# Side chains at the interface of a COMMD9 minibinder

The target is COMM domain containing 9 (COMMD9). Its binding site consists mainly of a C-terminal helix and neighbouring β-strands, with earlier helices along one edge.

Target sequence: MAALTAEHFAALQSLLKASSKDVVRQLCQESFSSSALGSKKLLDITCSSLSVTQEEAEELLQALHRLTRLVAFRDLSSAEAILALFPENFHQNLKNLLTKIILEHSLPRLVDLDWRVDIKTSSDSISRMAVPTCLLQMKIQEDPSLCGDKPSISAVTVELSKETLDTMLDGLGRIRDQLSAMASK

The starting minibinder has 89 residues in four helices: SNFQNNWNQAFIALIKGDNEGALSYVRRGLGYKEYLSRRALEEAKANIIRQLTKLFGARLSVWRLAGDREKIREAEETQRDLIALIRAL

Modelled complex:
């Protein structure tokens, strides 16, 4: 895959118009989805967030897409390797931020959750135990910006015993208590 | 969004039995709430509630078959409280 052009790097520097690092991070993360490329909603948000023309926003989003595809195509997994893609005269703080955002963006996404209940029987011939279990199927999407033109969805099936489900209920209760404490402040 | 992505990681942590990790992801995700437009925040909340509802449904079915009325009551109350709190974010 060909390297980014000088025009691509010039377009990326429009991100310097953002009011904060968090705006840059949010725009980058929204752009990393392959389904977002050409999205009018993302284009409008980019224009308003950076105060740039629609043409400038399109060029920026295309350059971001090219950058993430190049990182994925070359299988770059270190900050040093991603930083080496940038020309020497590129804005130092911006390339450091973009590199960090790209490295952070590969968290799996839970797309779908299905469940069913099975009855698990003991193989012990002395004991007849029928214990219901939950089979939870998670559909997890790998980062589409790193997987090429089509997102990959993997299915993981987890057996949840009653003990595990009781532990999860405790965890959900603790999350409730944490959120409730924030609401009372 | 980072708000929603951290909530998804919290759900994965809960499925693995890692309650401390789940709490940490929720706190981290809440730090990103202020960077969402109102419309984006409401969409993220709806997605979180949808995933939460599926997670509770799976658990309730096991407790119903086991006849564990105390766990069913606790789970239904926790679900109701969580959905209300998430909607209020």
């Amino acid at each position: 895959m060909a390297a980014l052009t000088a025009e691509h790097f010039a377009a990326l520097q429009s991100l310097l118009k953002a009011s904060s690092k968090d705006v840059v991070r949010q725009l980058c993360q929204e752009s990393f989805s392959s389904s977002a490329l050409g999205s009018k909603k993302l284009l409008d948000i980019t224009c308003s967030s950076l105060s740039v023309t629609q043409e400038e926003a399109e060029e920026l989003l295309q350059a971001l897409h090219r950058l993430t595809r190049l990182v994925a195509f070359r299988d770059l997994s270190s900050a040093e390797a991603i930083l080496a893609l940038f020309p020497e005269n590129f804005h130092q703080n911006l390339k450091n931020l973009l590199t960090k955002i790209i490295l952070e963006h590969s968290l799996p996404r839970l797309v779908d959750l299905d469940w069913r209940v099975d009855i698990k029987t003991s193989s012990d011939s002395i004991s007849r135990m029928a214990v219901p279990t939950c089979l939870l199927q998670m559909k997890i999407q790998e980062d589409p910006s790193l997987c090429g033109d089509k997102p990959s969805i993997s299915a993981v099936t987890v057996e949840l015993s009653k003990e595990t489900l009781d532990t999860m209920l405790d965890g959900l209760g603790r999350i409730r208590d944490q959120l409730s404490a924030m609401a009372s402040k | 969004s980072n708000f929603q992505n951290n909530w998804n990681q919290a759900f994965i942590a809960l499925i693995k039995g890692d309650n401390e990790g789940a709490l940490s992801y929720v706190r981290r995700g809440l730090g990103y709430k202020e960077y969402l437009s109102r419309r984006a925040l409401e969409e993220a909340k709806a997605n979180i509630i949808r995933q939460l509802t599926k997670l509770f449904g799976a658990r309730l079915s096991v407790w119903r078959l086991a006849g564990d009325r105390e766990k069913i009551r606790e789970a239904e109350e926790t679900q109701r409280d969580l959905i209300a709190l998430i909607r209020a974010l």

All structures here are computed, and the effect of each substitution is inferred from a model's assessment of the interface rather than measured. Each design is compared with the parent sequence, meaning the best one so far. Substitutions are always in the binder, and residues numbered above 89 always belong to the target.

## Between the target's strands and C-terminal helix

The first design is I15→F/Y32→D. Binder I15, in helix 1, rests on target L136, M138 and V158, while Y32 in helix 2 has no consistent partner. Predicted binding is about the same, so the parent sequence stays. F15 trades V158 for L113 and M168, and D32 forms a salt bridge with K100, but together these new contacts bring no evident advantage.

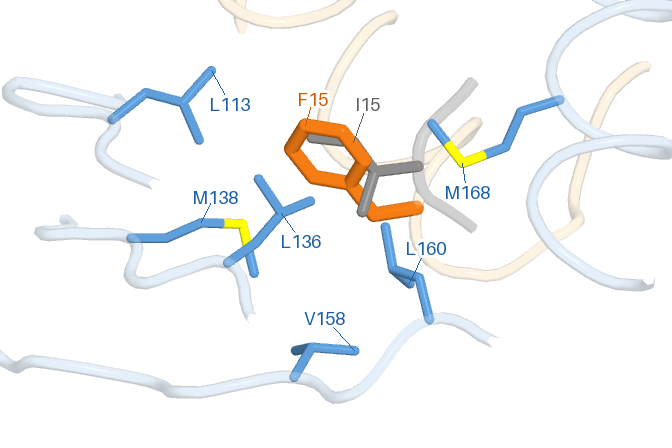
I15→F among target L113, L136, M138, V158 and M168, with the old side chain gray, the new one orange and target residues blue. Throughout, dashed lines are the polar contacts of just the one model drawn; a bond that most other predictions lack is treated as absent in the text.

In N8→E/T78→I, the helix 1 asparagine lies against target L110, and the helix 4 threonine touches L172 and hydrogen-bonds to R176. The pair is predicted to strengthen binding and is carried forward. E8 adds a hydrogen bond to the L110 backbone, while I78 covers L169, L172 and G173. Isoleucine plausibly suits this nonpolar surface better, though either substitution could be responsible.

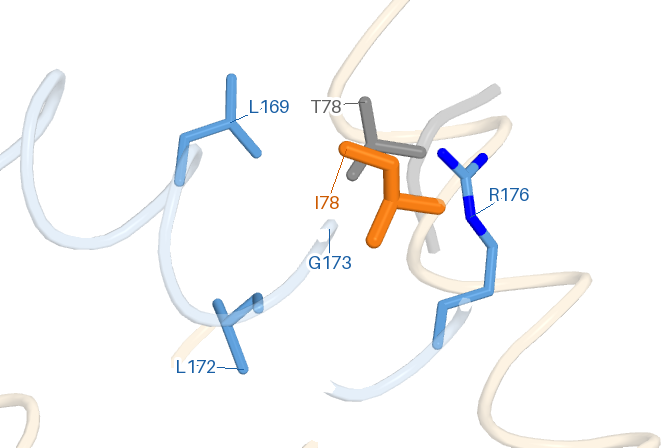
T78→I with target L169, L172, G173 and R176.

E20→S/A58→Y alters a helix 2 glutamate paired with target R174 and a helix 3 alanine against W115. The modelled interaction holds level, and neither is kept. S20 loses the salt bridge, whereas Y58 reaches W115, C134, L136, L160 and L165. The effects may cancel, or both may be small.

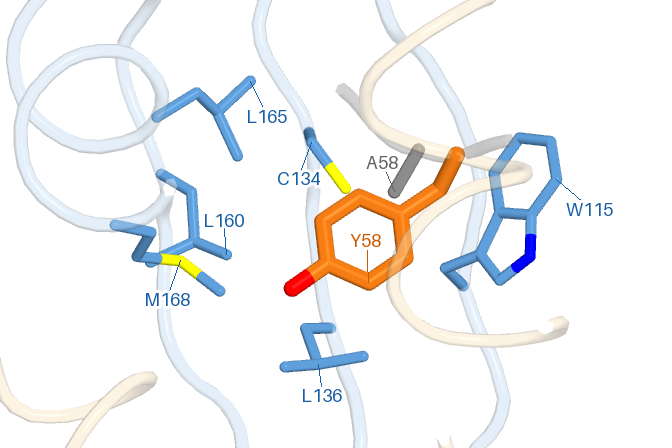
A58→Y with target W115, C134, L136, L160 and L165.

N5→G/I12→P changes two helix 1 residues: N5 grazes target R109, and I12 brushes L110 and M138. The calculation disfavors this design. P12 contacts M138, and binder L23 loses its backbone hydrogen bond to Q178. The helix itself may suffer, since glycine is flexible and proline lacks the amide hydrogen used in helical hydrogen bonding.

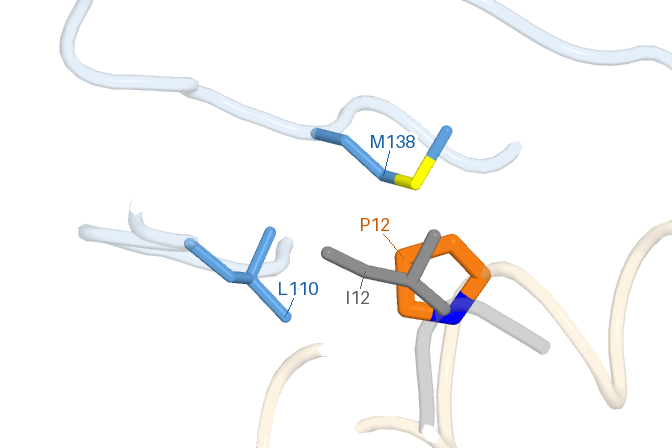
I12→P with target L110 and M138.

In L14→A/E34→G, the helix 1 leucine sits against target G171, L172 and I175, and the helix 2 glutamate against target I45. The result is a predicted loss. A14 only skims M168, and G34 has no lasting contact. Lost hydrophobic packing is a likely cause, although glycine may also loosen helix 2.

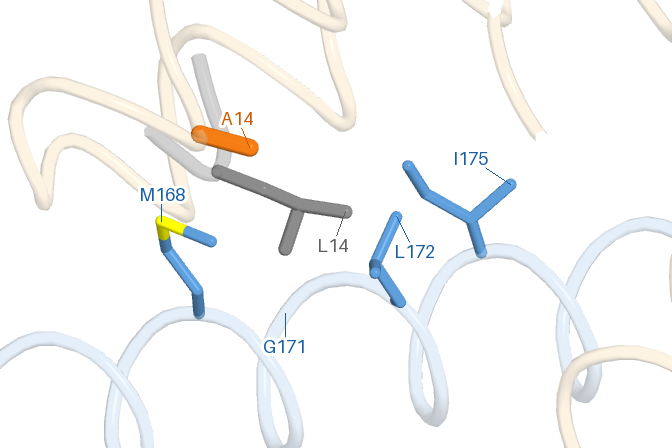
L14→A with target M168, G171, L172 and I175.

## Along the target's C-terminal helix

D68→A replaces a binder loop aspartate that forms a salt bridge with target K162. The modelled interaction gets stronger, and A68 joins the parent sequence. Alanine has no regular partner, but binder K71 gains a salt bridge to D166, while binder W63 loses its contacts with K162 and D166. Two earlier designs place D68 near the similarly charged D166, so relief of repulsion may outweigh the lost pairing.

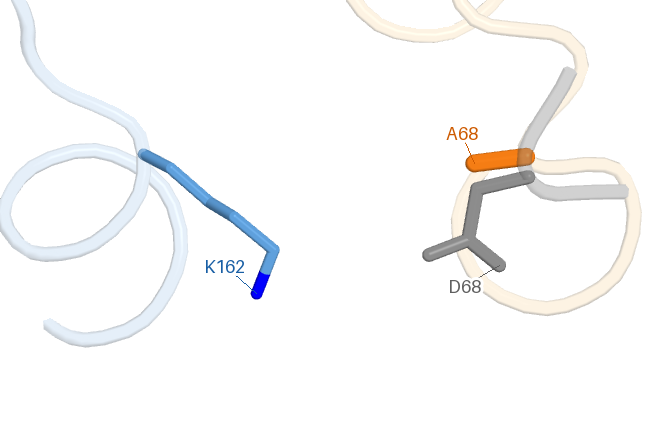
D68→A with target K162.

L14→Q/R27→Q changes the leucine on target G171, L172 and I175, plus a helix 2 arginine hydrogen-bonded to Q178. Binding is predicted to weaken. Q14 contacts M168 and L172 and bonds to the M168 backbone, while Q27 touches Q178 without the hydrogen bond. Burying a polar amide may cost more than its new bond repays.

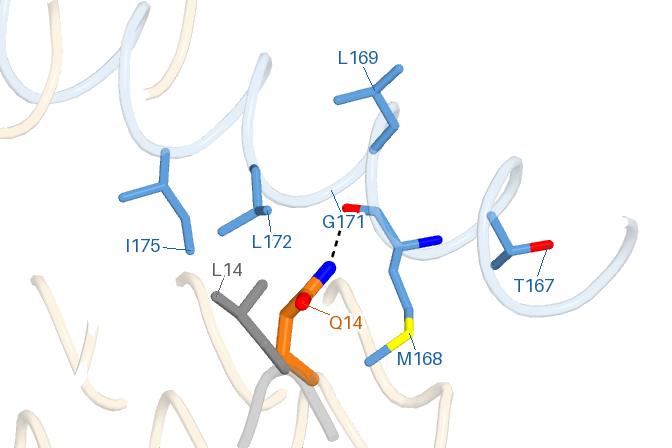
L14→Q with target M168, G171, L172 and I175.

L14→A/L55→I alters that same leucine and another in helix 3, which lies on target M168 and L172. The calculation prefers the parent sequence. A14 again makes only glancing contact with M168, and I55 trades L172 for L113. Both designs containing A14 fare worse, so isoleucine cannot be assigned the blame.

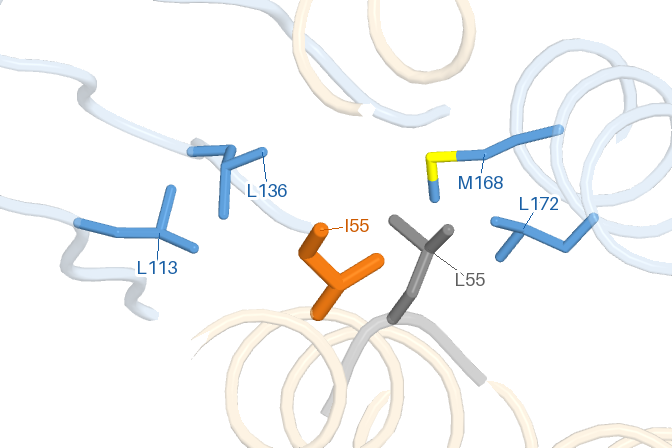
L55→I with target L113, L136, M168 and L172.

L23→I reshapes a helix 2 side chain touching target R174, I175 and Q178. Expected binding is essentially unchanged, and leucine stays. I23 still meets R174 and Q178 but loses I175 and the backbone hydrogen bond to Q178, suggesting that those contacts are dispensable.

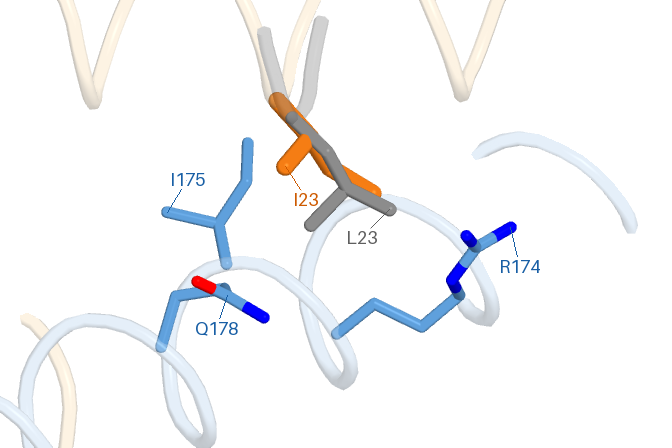
L23→I with target R174, I175 and Q178.

In G31→T/F56→I, the helix 2 glycine lightly contacts target Q26, and the helix 3 phenylalanine leans on L172. The modelled interaction gets weaker. T31 has no stable partner, I56 retains L172, and binder N2 loses hydrogen bonds to target Q29 and E30. Both new residues are β-branched, which may fit these helical positions poorly.

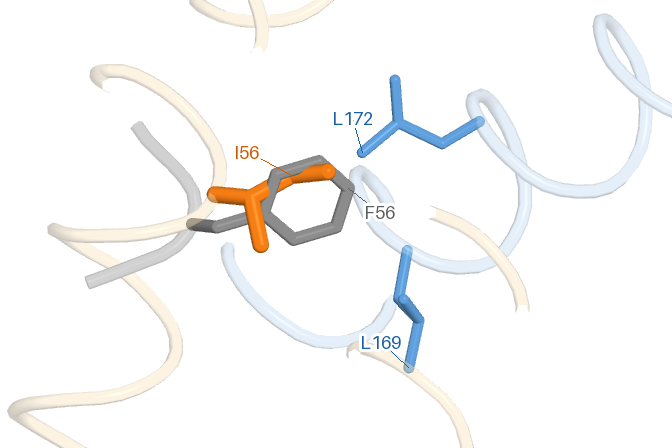
F56→I with target L169 and L172.

F11→Y/N19→G involves a helix 1 ring just reaching target L110 and a helix 2 asparagine that covers G171 and hydrogen-bonds to D170 and the T167 backbone. Predicted binding falls. Y11 keeps its faint contact, while G19 merely grazes R174. Losing the asparagine's bonds is a plausible cause, though it is not tested alone.

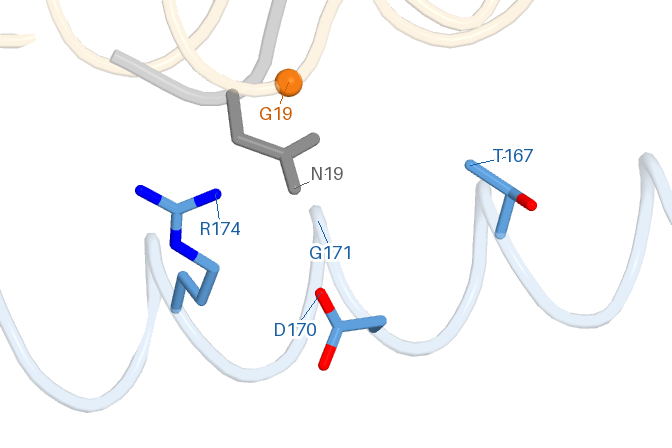
N19→G with target T167, D170, G171 and R174.

## The strand edge and the helix flanks

In K54→L/L85→R, the helix 3 lysine pairs with target D112 and bonds to the L113 backbone, while the helix 4 leucine meets R176, L179 and S180. The pair is disfavored by the calculation. L54 still touches L113 but loses both of those polar links, and R85 gives up R176 while bonding to S180. The missing salt bridge or the added positive charge near R176 could each contribute.

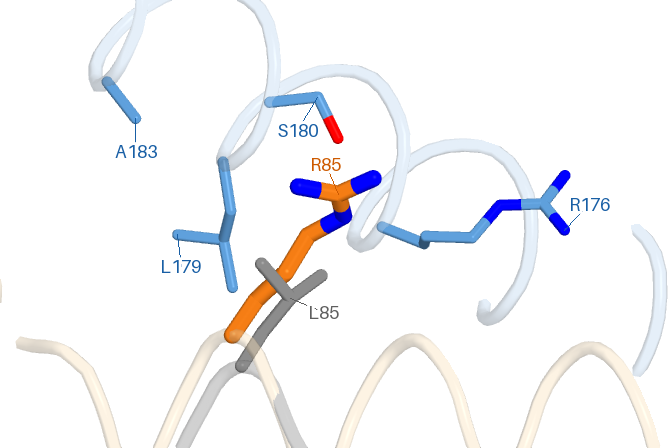
L85→R with target R176, L179, S180 and A183.

E34→K/R59→A changes a glutamate skimming target K41 and I45, and a helix 3 arginine that lies along L165 and M168 and bonds to the latter's backbone. This brings a predicted gain, and both substitutions are kept. K34 lightly touches target Q26, K41 and I45, and A59 only brushes L165 and M168. These contacts do not explain the gain, though removing a charge from nonpolar surroundings might.

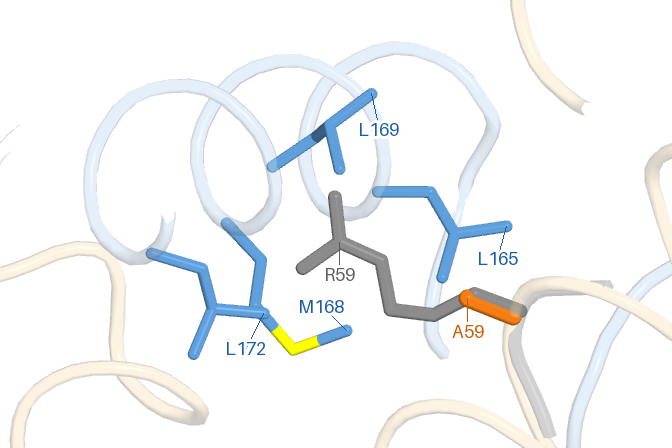
R59→A with target L165, M168, L169 and L172.

E8→W replaces the glutamate that now pairs with target R109 and contacts L110. The substitution is predicted to weaken binding. W8 preserves the packing and backbone bond at L110, but the salt bridge disappears, as do hydrogen bonds from binder N5 and Q51. Glutamate appears to support a polar network that a bulky ring cannot.

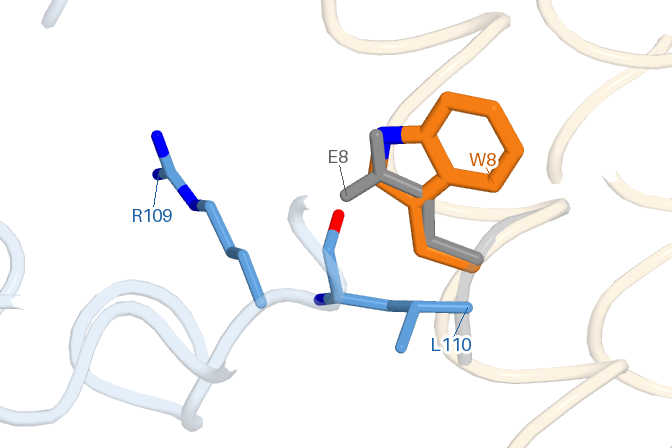
E8→W with target R109 and L110.

L23→R/V26→A changes two helix 2 residues that share target I175, with L23 also meeting R174 and Q178. The calculation shows no clear preference, so the parent sequence stands. R23 retains only Q178, and A26 still reaches I175. As with isoleucine, position 23 seems tolerant.

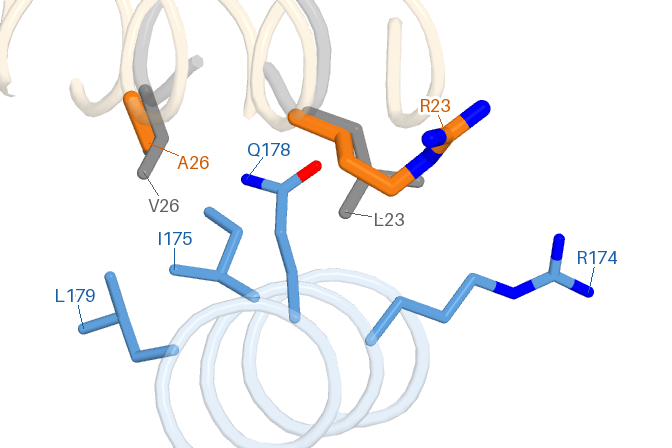
L23→R/V26→A with target R174, I175, Q178 and L179.

I12→R replaces an isoleucine now resting on target L110. Modelled binding stays about level, and isoleucine remains. R12 contacts L110 and I140 and bonds to the P108 backbone, but binder E8, Q9 and I15 each lose an interaction, perhaps offsetting this. Such tolerance fits a backbone explanation for the earlier glycine and proline design.

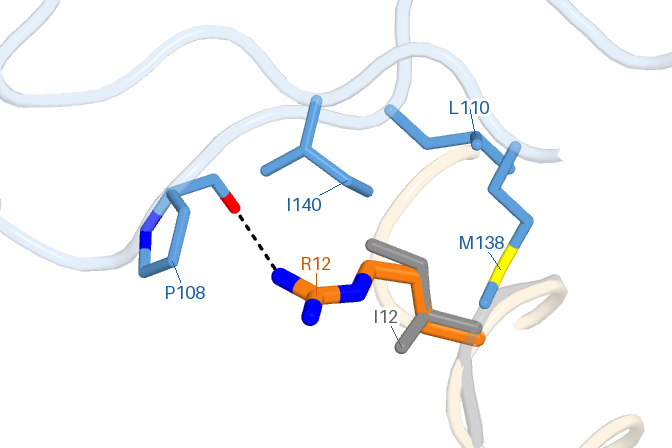
I12→R with target P108, L110, M138 and I140.

## Around target M168 and L169

In L55→K/E74→H, the leucine sits on target M168 and the helix 4 glutamate on L169. The predicted loss is large. K55 lies against L113 and M168, H74 keeps L169, and binder E8 and Q51 lose their bonds to the L110 backbone. Burying lysine's charge among hydrophobic residues is the likeliest cause, although histidine may contribute.

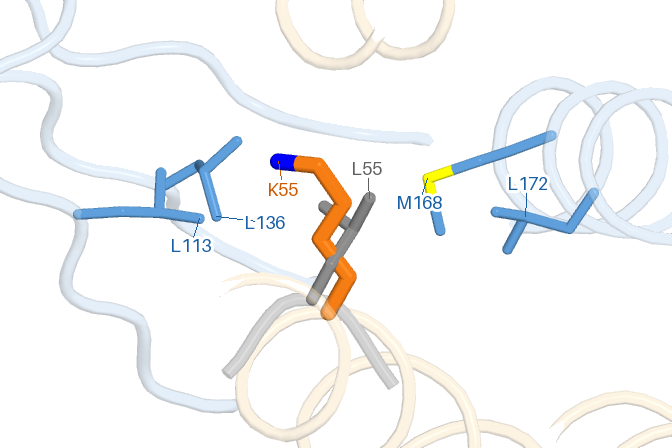
L55→K with target L113, L136, M168 and L172.

W63→Y exchanges a helix 3 ring lying on target L165 and L169. Computed binding is much the same, so tryptophan stays. Y63 keeps both contacts, adds K162 and hydrogen-bonds to D166 and the L165 backbone. These bonds may do little more than replace bonds to water.

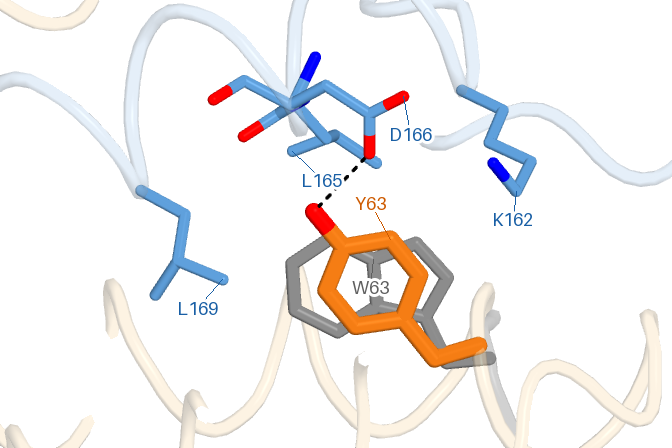
W63→Y with target K162, L165, D166 and L169.

## The interface as a whole

The best design carries N8→E/E34→K/R59→A/D68→A/T78→I and is predicted to bind far better than the start. Its sequence is: SNFQNNWEQAFIALIKGDNEGALSYVRRGLGYKKYLSRRALEEAKANIIRQLTKLFGAALSVWRLAGAREKIREAEEIQRDLIALIRAL

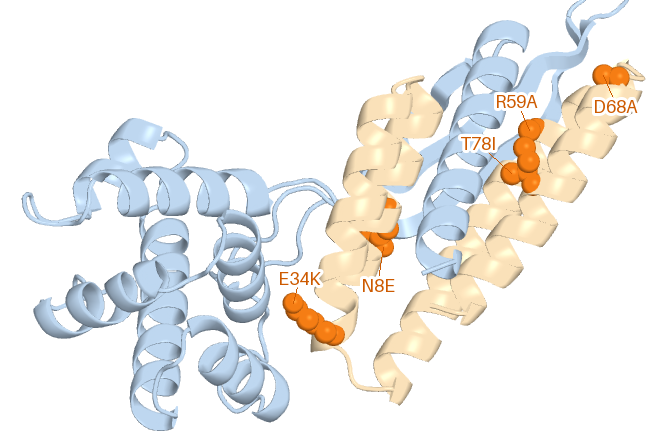
The final complex, with the target pale blue, the binder pale orange and side chains that differ from the start as orange spheres.

The predictions favor a hydrophobic binder face against target M168, L169, L172 and I175, supplied by L14, L55, F56 and I78, with L85 farther along the helix. Around it they favor matched polar groups: binder E8 beside R109, K54 beside D112, and N19 at the T167 backbone. Alanine is preferred to aspartate at binder position 68, and A59 is favored together with K34. Of these preferences, only those at 8 and 68 are isolated by single substitutions.

Binder positions 12, 23 and 63 accept some alternatives, and extra contacts alone do not ensure a predicted gain. The calculations argue against shrinking L14 or making it polar, removing the matched polar groups, introducing glycine or proline into helices and, most strongly, the pairing that puts a charge at position 55.